# Side-chain substitutions in a nanobody designed against ferredoxin

The ferredoxin surface examined here posed a problem of mixed chemistry. Aromatic and aliphatic side chains lay among charged and polar groups, spread over helices, loops and strands. A binder had to shield the nonpolar parts from water without leaving buried polar groups short of partners.

Ferredoxin target: MVIITLQRDKCIGCNYCAEFAPEFFRMSKKDGKSVLLKSKDKKGFHTFKTPIPDAFEPCEKAAKACPVNIIDVKTT

Starting nanobody (VHH): QVQLVESGGGSVQPGGSLRLSCVVSGYTDDNYQTGWFRQVPGKGLEWVSGILIRDDLPYYADSVKGRFTISQDNAKNTVYLQMNSLKPEDTAMYYCAARDLTYYRIGSENYWGKGTQVTVSS

Predicted structure:
Amino acid sequence: MVIITLQRDKCIGCNYCAEFAPEFFRMSKKDGKSVLLKSKDKKGFHTFKTPIPDAFEPCEKAAKACPVNIIDVKTT
Amino acid sequence: QVQLVESGGGSVQPGGSLRLSCVVSGYTDDNYQTGWFRQVPGKGLEWVSGILIRDDLPYYADSVKGRFTISQDNAKNTVYLQMNSLKPEDTAMYYCAARDLTYYRIGSENYWGKGTQVTVSS
């Protein structure tokens, strides 16, 4: 299980989350901030859980590259 | 303790070039990110460029792609920002920032330098 969390309200619009992990992140045209696809929002933290192990590497790269450190990726 | 010292700022005319340097000390391995932010007085911080040190992987804000190049010299613990084709809108205080990648969490803070001024004017 791969668990991905995005705190999008602090996003600065760098686009690299969508470039590294295009199946999981898109940039909103409304505010220019990252959107974690299929996520559930709870108090500003957007979480998506997937059993697909191939989600880990691209999402981890996105998390490491994020200039403002708003992405977390865990495995269970 | 991690410390960052920027240098290389100055005044240039539009179309000119500058190279910023950031000396990064205090890390014991290469598992960190270093990058550049800039700020115009009265405005928020704008991210400019970053590099994953271990991967030697540079990345850029859209506003600087093709004009700026971030690179590193590991022997000198130094990250460079080569700024070409400078425009008046590039005028800002430029800050070097670094972040540990081994124990990252949402909300973990960067280490910051004191900044170096870049001014692009006719």

All structures and effects on binding reported here came from computation, and none was measured. Residues are numbered sequentially along each chain, not by an antibody scheme. Each trial was built on and compared with the baseline, the best design up to that point. The first baseline was the starting nanobody, which could not be placed reliably on the target.

## Trial 1: Y59->H + R105->L

Y59->H in the binder's CDR2 and R105->L in its CDR3 together decreased predicted affinity. The pair made one aromatic ring smaller and more polar and removed a positive charge. Neither design had a dependable binding mode, so contacts could not explain the loss. The baseline was kept.

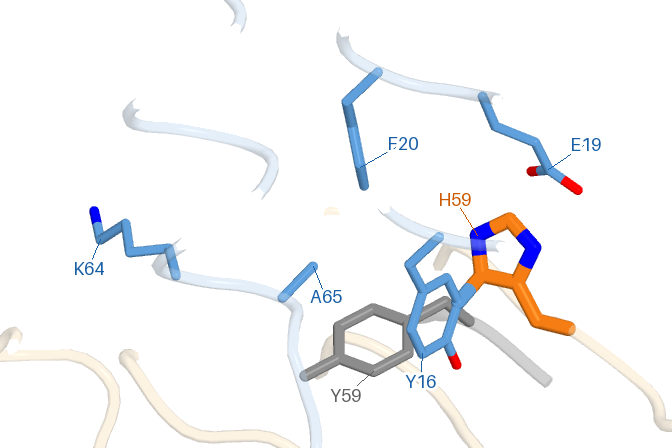
Binder Y59->H near target Y16, E19, F20, K64 and A65, with the old side chain gray, the new one orange and target residues blue. The close-ups each come from a single predicted structure, whose polar contacts are dashed; the text counts only contacts that most of the models share.

## Trial 2: Y59->W + I106->W

With Y59->W in CDR2 and I106->W in CDR3, the modelled interaction got weaker. Tryptophan offers a broad nonpolar face, but it needs room and a matching surface. The binder's placement remained uncertain, leaving the cause unknown, and both substitutions were dropped.

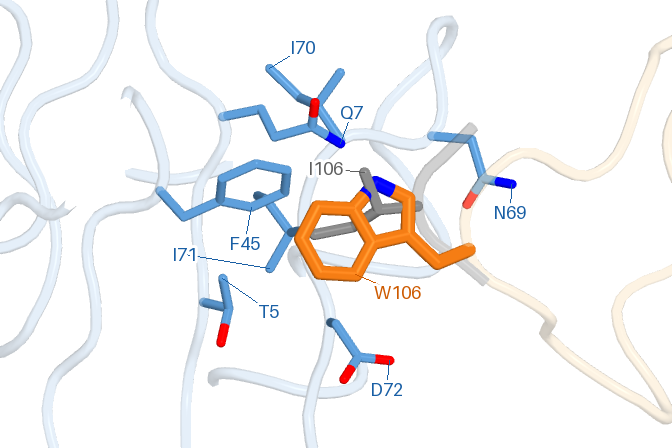
Binder I106->W with target T5, Q7, F45 and N69 to D72.

## Trial 3: Y59->H + Y104->W

Pairing Y59->H with Y104->W in CDR3 gave a predicted loss. Again there was no trustworthy complex to interpret. Every variant so far had replaced binder Y59, but always alongside another residue, so the losses could not be assigned to it. The starting design remained the baseline.

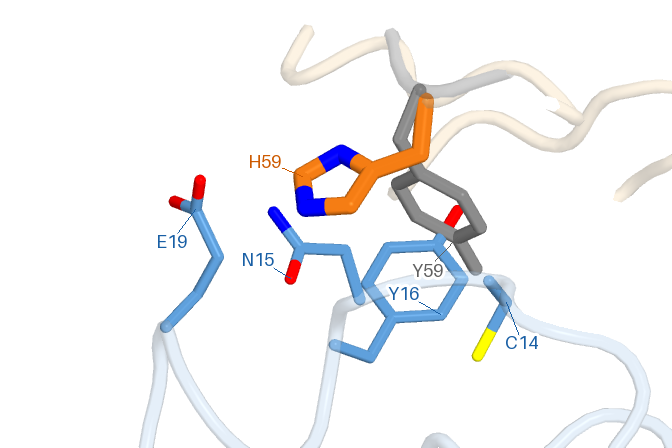
Binder Y59->H near target C14, N15, Y16 and E19, with the old binder laid onto the new pose.

## Trial 4: Q33->K

Q33->K in CDR1 produced a large predicted gain, and the binder now adopted a defined pose. The new lysine hydrogen-bonded to the backbone of target K64 and C66, where a helix gives way to a loop, and to target N69.

Backbone carbonyls at the end of a helix often lack partners, and they suit a positively charged donor. Lysine also reaches farther than glutamine. It probably anchored the binder by satisfying this cluster of acceptors. The variant became the baseline.

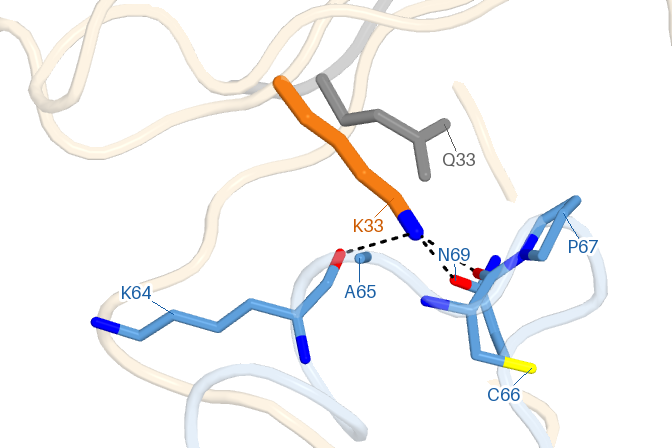
Binder Q33->K with target K64 to P67 and N69.

## Trial 5: Y104->F + N110->Y

Predicted affinity increased with Y104->F + N110->Y, both in CDR3. Binder Y104 had rested against target A63, and the phenylalanine reached K64 as well. Binder N110 had hydrogen-bonded to target N69, whereas the tyrosine bonded to the backbone of P67 and lay against P67 and N69. Elsewhere, binder I106 gained contact with target Q7, and binder G107 formed a backbone-to-backbone hydrogen bond with N69.

Aromatic rings sit well against proline, so the tyrosine plausibly added useful nonpolar contact while still serving a polar role. The contributions of the substitutions could not be separated, and both were carried forward.

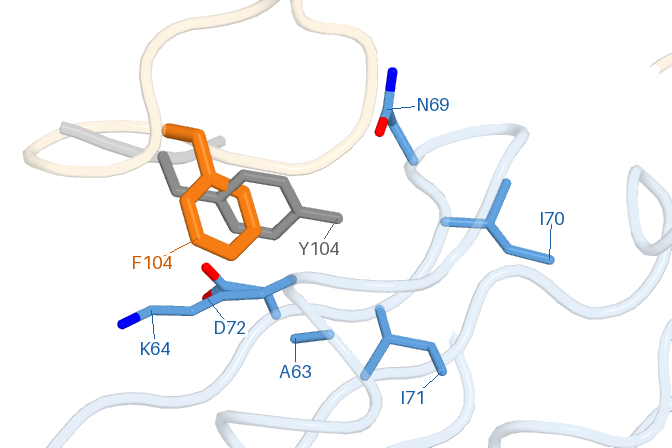
Binder Y104->F with target A63, K64 and N69 to D72.

## Trial 6: I106->F + Y110->D

The CDR3 pair I106->F + Y110->D weakened the modelled interaction. Phenylalanine covered the same largely strand-borne patch as isoleucine: target T5, Q7, F45, I70, I71 and D72. Aspartate gave up the tyrosine's contacts with target P67 and only grazed N69. Binder R99 and G107 also lost their hydrogen bonds to N69.

The contacts pointed toward position 110, where a short, charged side chain could not stand in for a ring, although a cost from F106 was not excluded. Neither substitution was retained.

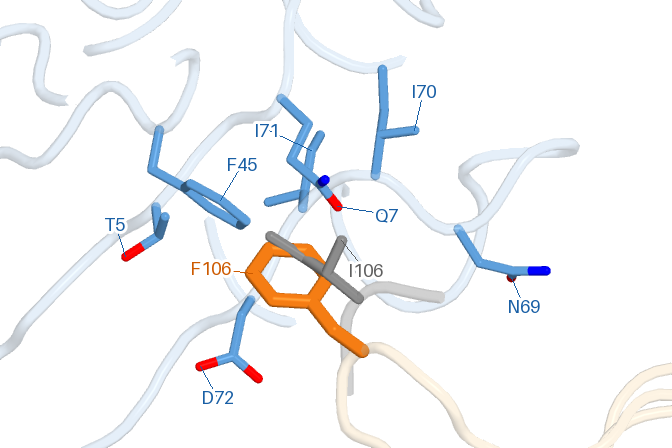
Binder I106->F with target T5, Q7, F45 and N69 to D72.

## Trial 7: R105->H

R105->H in CDR3 left predicted affinity essentially unchanged. Arginine had made only glancing contact with target N69, and histidine brushed N69 and D72. The backbone of binder S108 gained a hydrogen bond to N69, while binder Y110 lost its packing against target P67. Position 105 appeared peripheral, and the baseline kept its arginine.

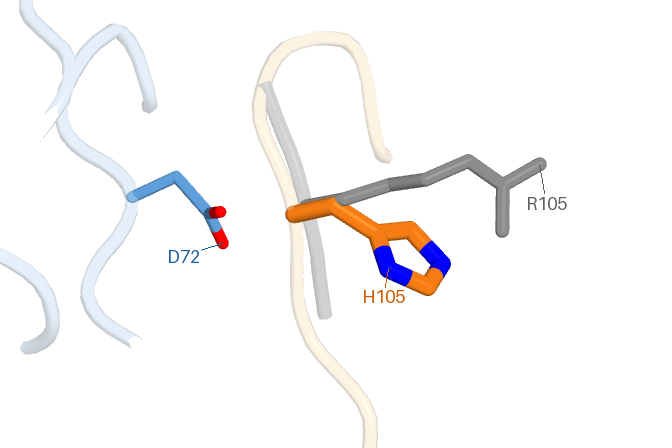
Binder R105->H beside target D72.

## Trial 8: S108->Q

The modelled interaction held steady after S108->Q in CDR3. Both serine and glutamine made only marginal contact with target N69. The longer amide found no new partner, which suggested a side chain facing mostly solvent. Serine stayed in place.

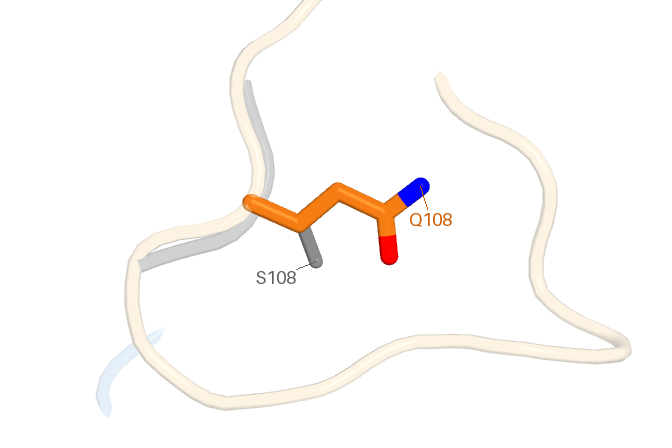
Binder S108->Q, with no target residue close enough to be drawn.

## Trial 9: R105->Y + Y110->F

A large predicted loss followed R105->Y + Y110->F. Binder Y105 only skimmed target N69 and D72, much as histidine had. Binder F110 still lay against N69 but neither contacted P67 nor bonded to its backbone. In the framework, binder W47 lost contact with target C14.

Phenylalanine lacks tyrosine's hydroxyl, which may have held the ring against the target loop. However, the accompanying change at 105 prevented firm attribution. The baseline stood.

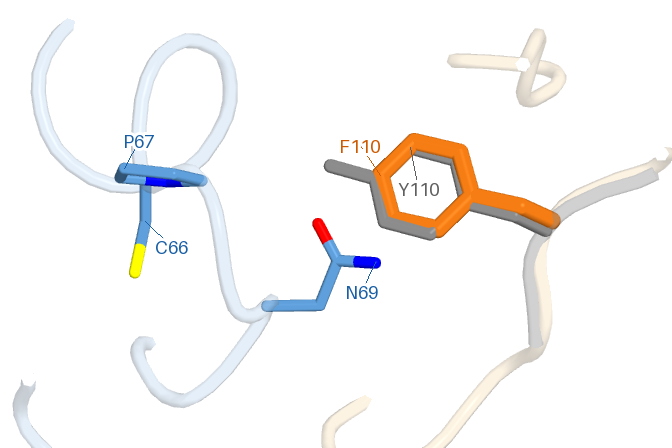
Binder Y110->F with target C66, P67 and N69.

## Trial 10: Y110->R

On its own, Y110->R decreased predicted affinity sharply. Arginine preserved the hydrogen bond to the backbone of target P67 but not the packing against P67 and N69. Binder I106 also lost contact with target Q7, and binder G107 lost its backbone bond to N69.

A donor alone was thus insufficient in the model. Together with trial 9, this suggested that position 110 benefited from a ring and a donor in one side chain, perhaps because they steadied the rest of CDR3. Tyrosine was retained.

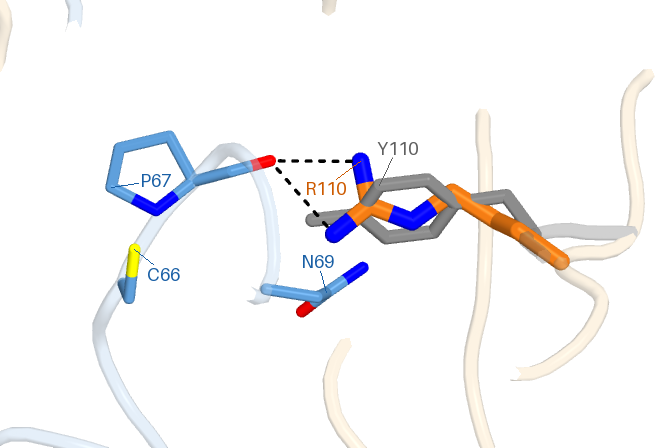
Binder Y110->R with target C66, P67 and N69.

## Trial 11: L52->M

L52->M in CDR2 made the modelled interaction much weaker. Leucine had lain against target K64, and methionine touched both K64 and A65. Meanwhile, binder L57 lost contact with target K61, and binder I106 with target Q7.

The longer, unbranched side chain may have shifted the binder on the helix, gaining locally at the expense of other contacts. These modest changes did not fully explain the size of the loss. The substitution was discarded.

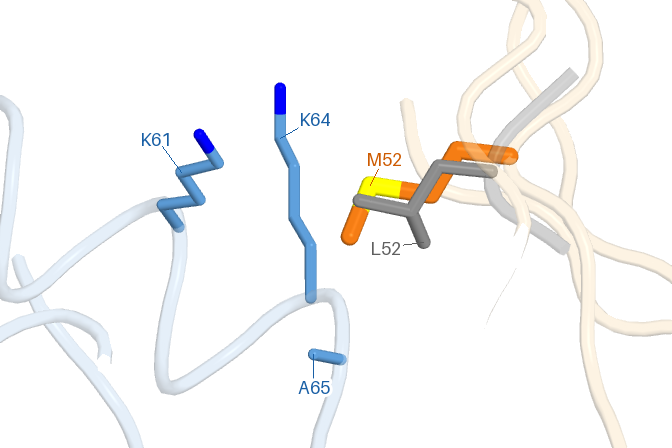
Binder L52->M with target K61, K64 and A65.

## Trial 12: I106->T

I106->T in CDR3 resulted in a predicted loss. Threonine remained against target I70, I71 and D72, but no longer reached T5, Q7 or F45. The backbone bond between binder G107 and target N69 also disappeared.

Threonine shares isoleucine's branching but is shorter and more polar. The patch therefore seemed to need enough nonpolar bulk to span it, and the baseline kept I106.

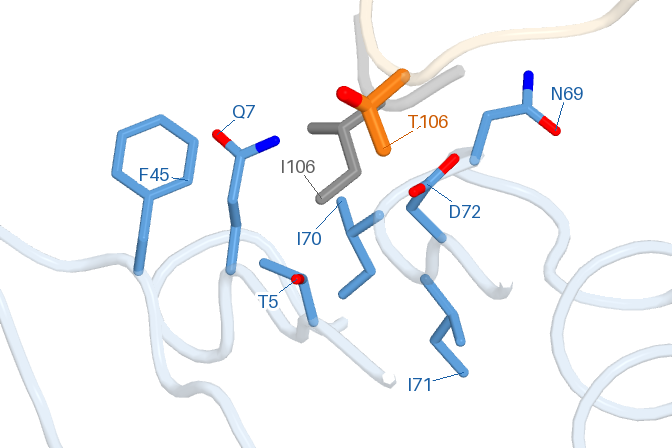
Binder I106->T with target T5, Q7, F45 and N69 to D72.

## Trial 13: K33->D + L52->Y

Predicted affinity decreased greatly with K33->D in CDR1 and L52->Y in CDR2. The binder no longer had a well-defined position, so no new contacts could be assigned.

Aspartate could not donate the hydrogen bonds that binder K33 had made around target K64, C66 and N69, and its charge would be unfavorable near carbonyl oxygens. Tyrosine may also have crowded target K64, where leucine had fitted. Either could have contributed, and neither was carried forward.

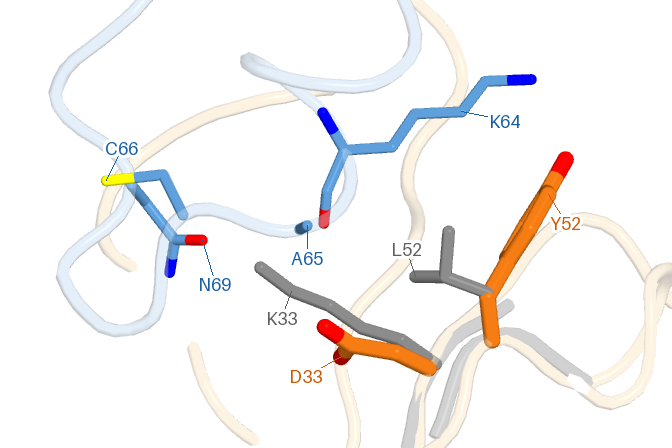
Binder K33->D + L52->Y, laid onto the earlier design's pose, with target K64, A65, C66 and N69.

## Trial 14: L101->D + Y110->Q

Combining L101->D and Y110->Q in CDR3 caused a large predicted loss. Binder L101 had rested against target K64, which the aspartate scarcely reached despite its opposite charge. Glutamine at 110 made no persistent contact, forfeiting the tyrosine's hold on target P67 and N69.

The interface also rearranged. Binder D55 formed a salt bridge with target K64, while binder R105 formed one with target E60 and leaned against A63. Binder L57, R99 and F104 lost their interactions with target K61, N69 and A63, respectively. The new ion pairs apparently did not compensate for the lost contacts, and the baseline was unchanged.

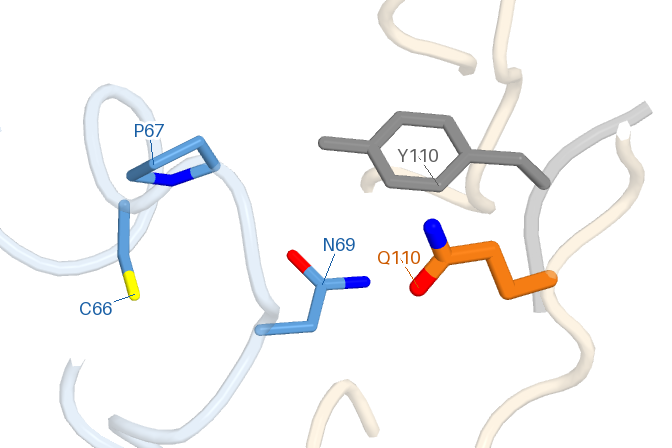
Binder Y110->Q with target C66, P67 and N69.

## Trial 15: L57->G + Y59->D

The modelled interaction became far weaker with L57->G + Y59->D in CDR2, and the complex could no longer be predicted reliably. In the baseline, binder L57 had covered target F20 and K61. Binder Y59 had lain against target Y16 and A65 and hydrogen-bonded to the A65 backbone.

Glycine removed a side chain altogether, and aspartate put a charge in place of an aromatic ring. Together they probably stripped the nonpolar cover from this helical surface. Both were rejected.

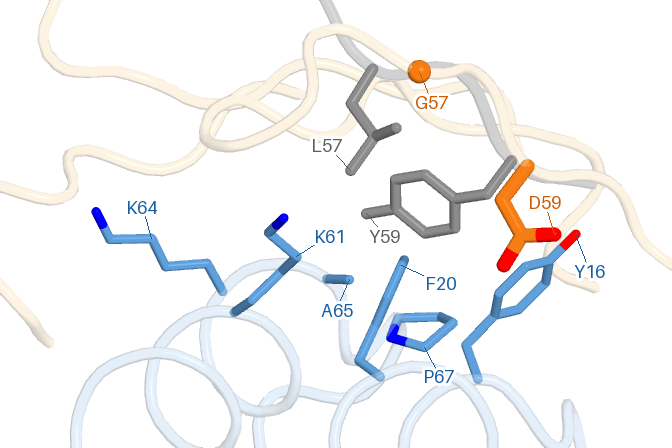
Binder Y59->D + L57->G, laid onto the earlier design's pose, with target Y16, F20, K61, K64, A65 and P67.

## Trial 16: R99->T + F104->L

R99->T + F104->L in CDR3 increased predicted affinity. Binder R99 had hydrogen-bonded to and lain against target N69, which threonine only brushed. Position 104 switched its contact from target A63 and K64 to N69. The backbone of binder S108 gained a hydrogen bond to N69, while binder Y110 stopped packing against that residue.

The smaller side chains may have let CDR3 settle more comfortably around N69. The contacts alone did not account for the gain or show which substitution mattered. Both were carried forward.

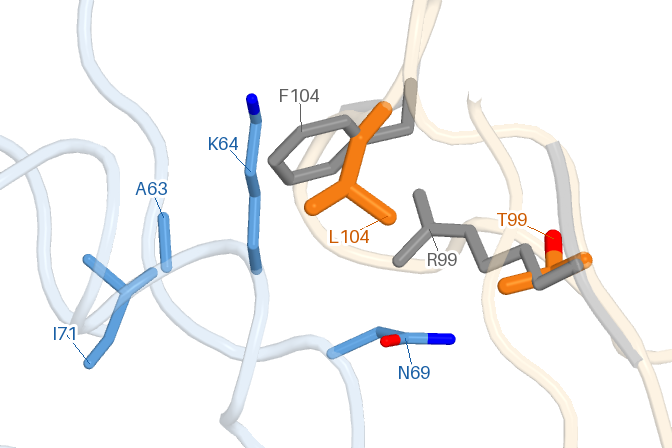
Binder F104->L + R99->T with target A63, K64, N69 and I71.

## Final design

The trial 16 variant was the best overall, differing from the start by Q33->K + R99->T + Y104->L + N110->Y. Its predicted affinity was far higher than that of the starting nanobody, although confidence in the modelled interface was only moderate.

Final sequence: QVQLVESGGGSVQPGGSLRLSCVVSGYTDDNYKTGWFRQVPGKGLEWVSGILIRDDLPYYADSVKGRFTISQDNAKNTVYLQMNSLKPEDTAMYYCAATDLTYLRIGSEYYWGKGTQVTVSS

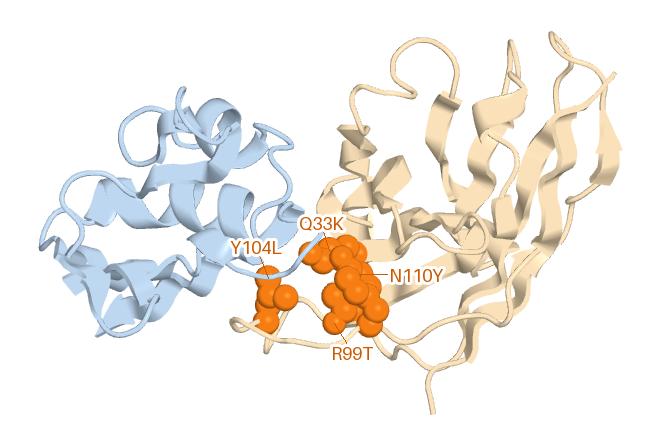
The final complex, with the target pale blue, the binder pale orange and side chains that differ from the start shown as orange spheres.

## What the predictions favored at this site

The predictions favored lysine at binder position 33, donating hydrogen bonds to the backbone of target K64 and C66 and to N69. At 110 they favored tyrosine, which combined a ring against target P67 with a bond to its backbone. Position 106 needed a sizeable nonpolar side chain, such as isoleucine, to span the patch around target F45 and I70.

The target's helices were covered by binder leucines at 52 and 101 against K64, leucine at 57 against F20 and K61, and tyrosine at 59 against Y16 and A65. Of these, only L52 was tested alone. Binder framework residues also took part, though neither was varied: W47 lay against target I12, C14, Y16 and P67, and the Y60 backbone bonded to target Y16.

Around target N69, threonine at binder 99 and leucine at 104 were favored as a pair, with hydrogen bonds supplied by the backbone of binder G107 and S108. Histidine at 105 and glutamine at 108 made little difference.

The predictions argued against replacing Y110, shortening I106 to threonine or exchanging L52 for methionine. Every variant that introduced aspartate at a contact position also fared worse, though always alongside another substitution. Near this target's lysines, the models appeared to prefer nonpolar cover and well-placed hydrogen bonds to added negative charge.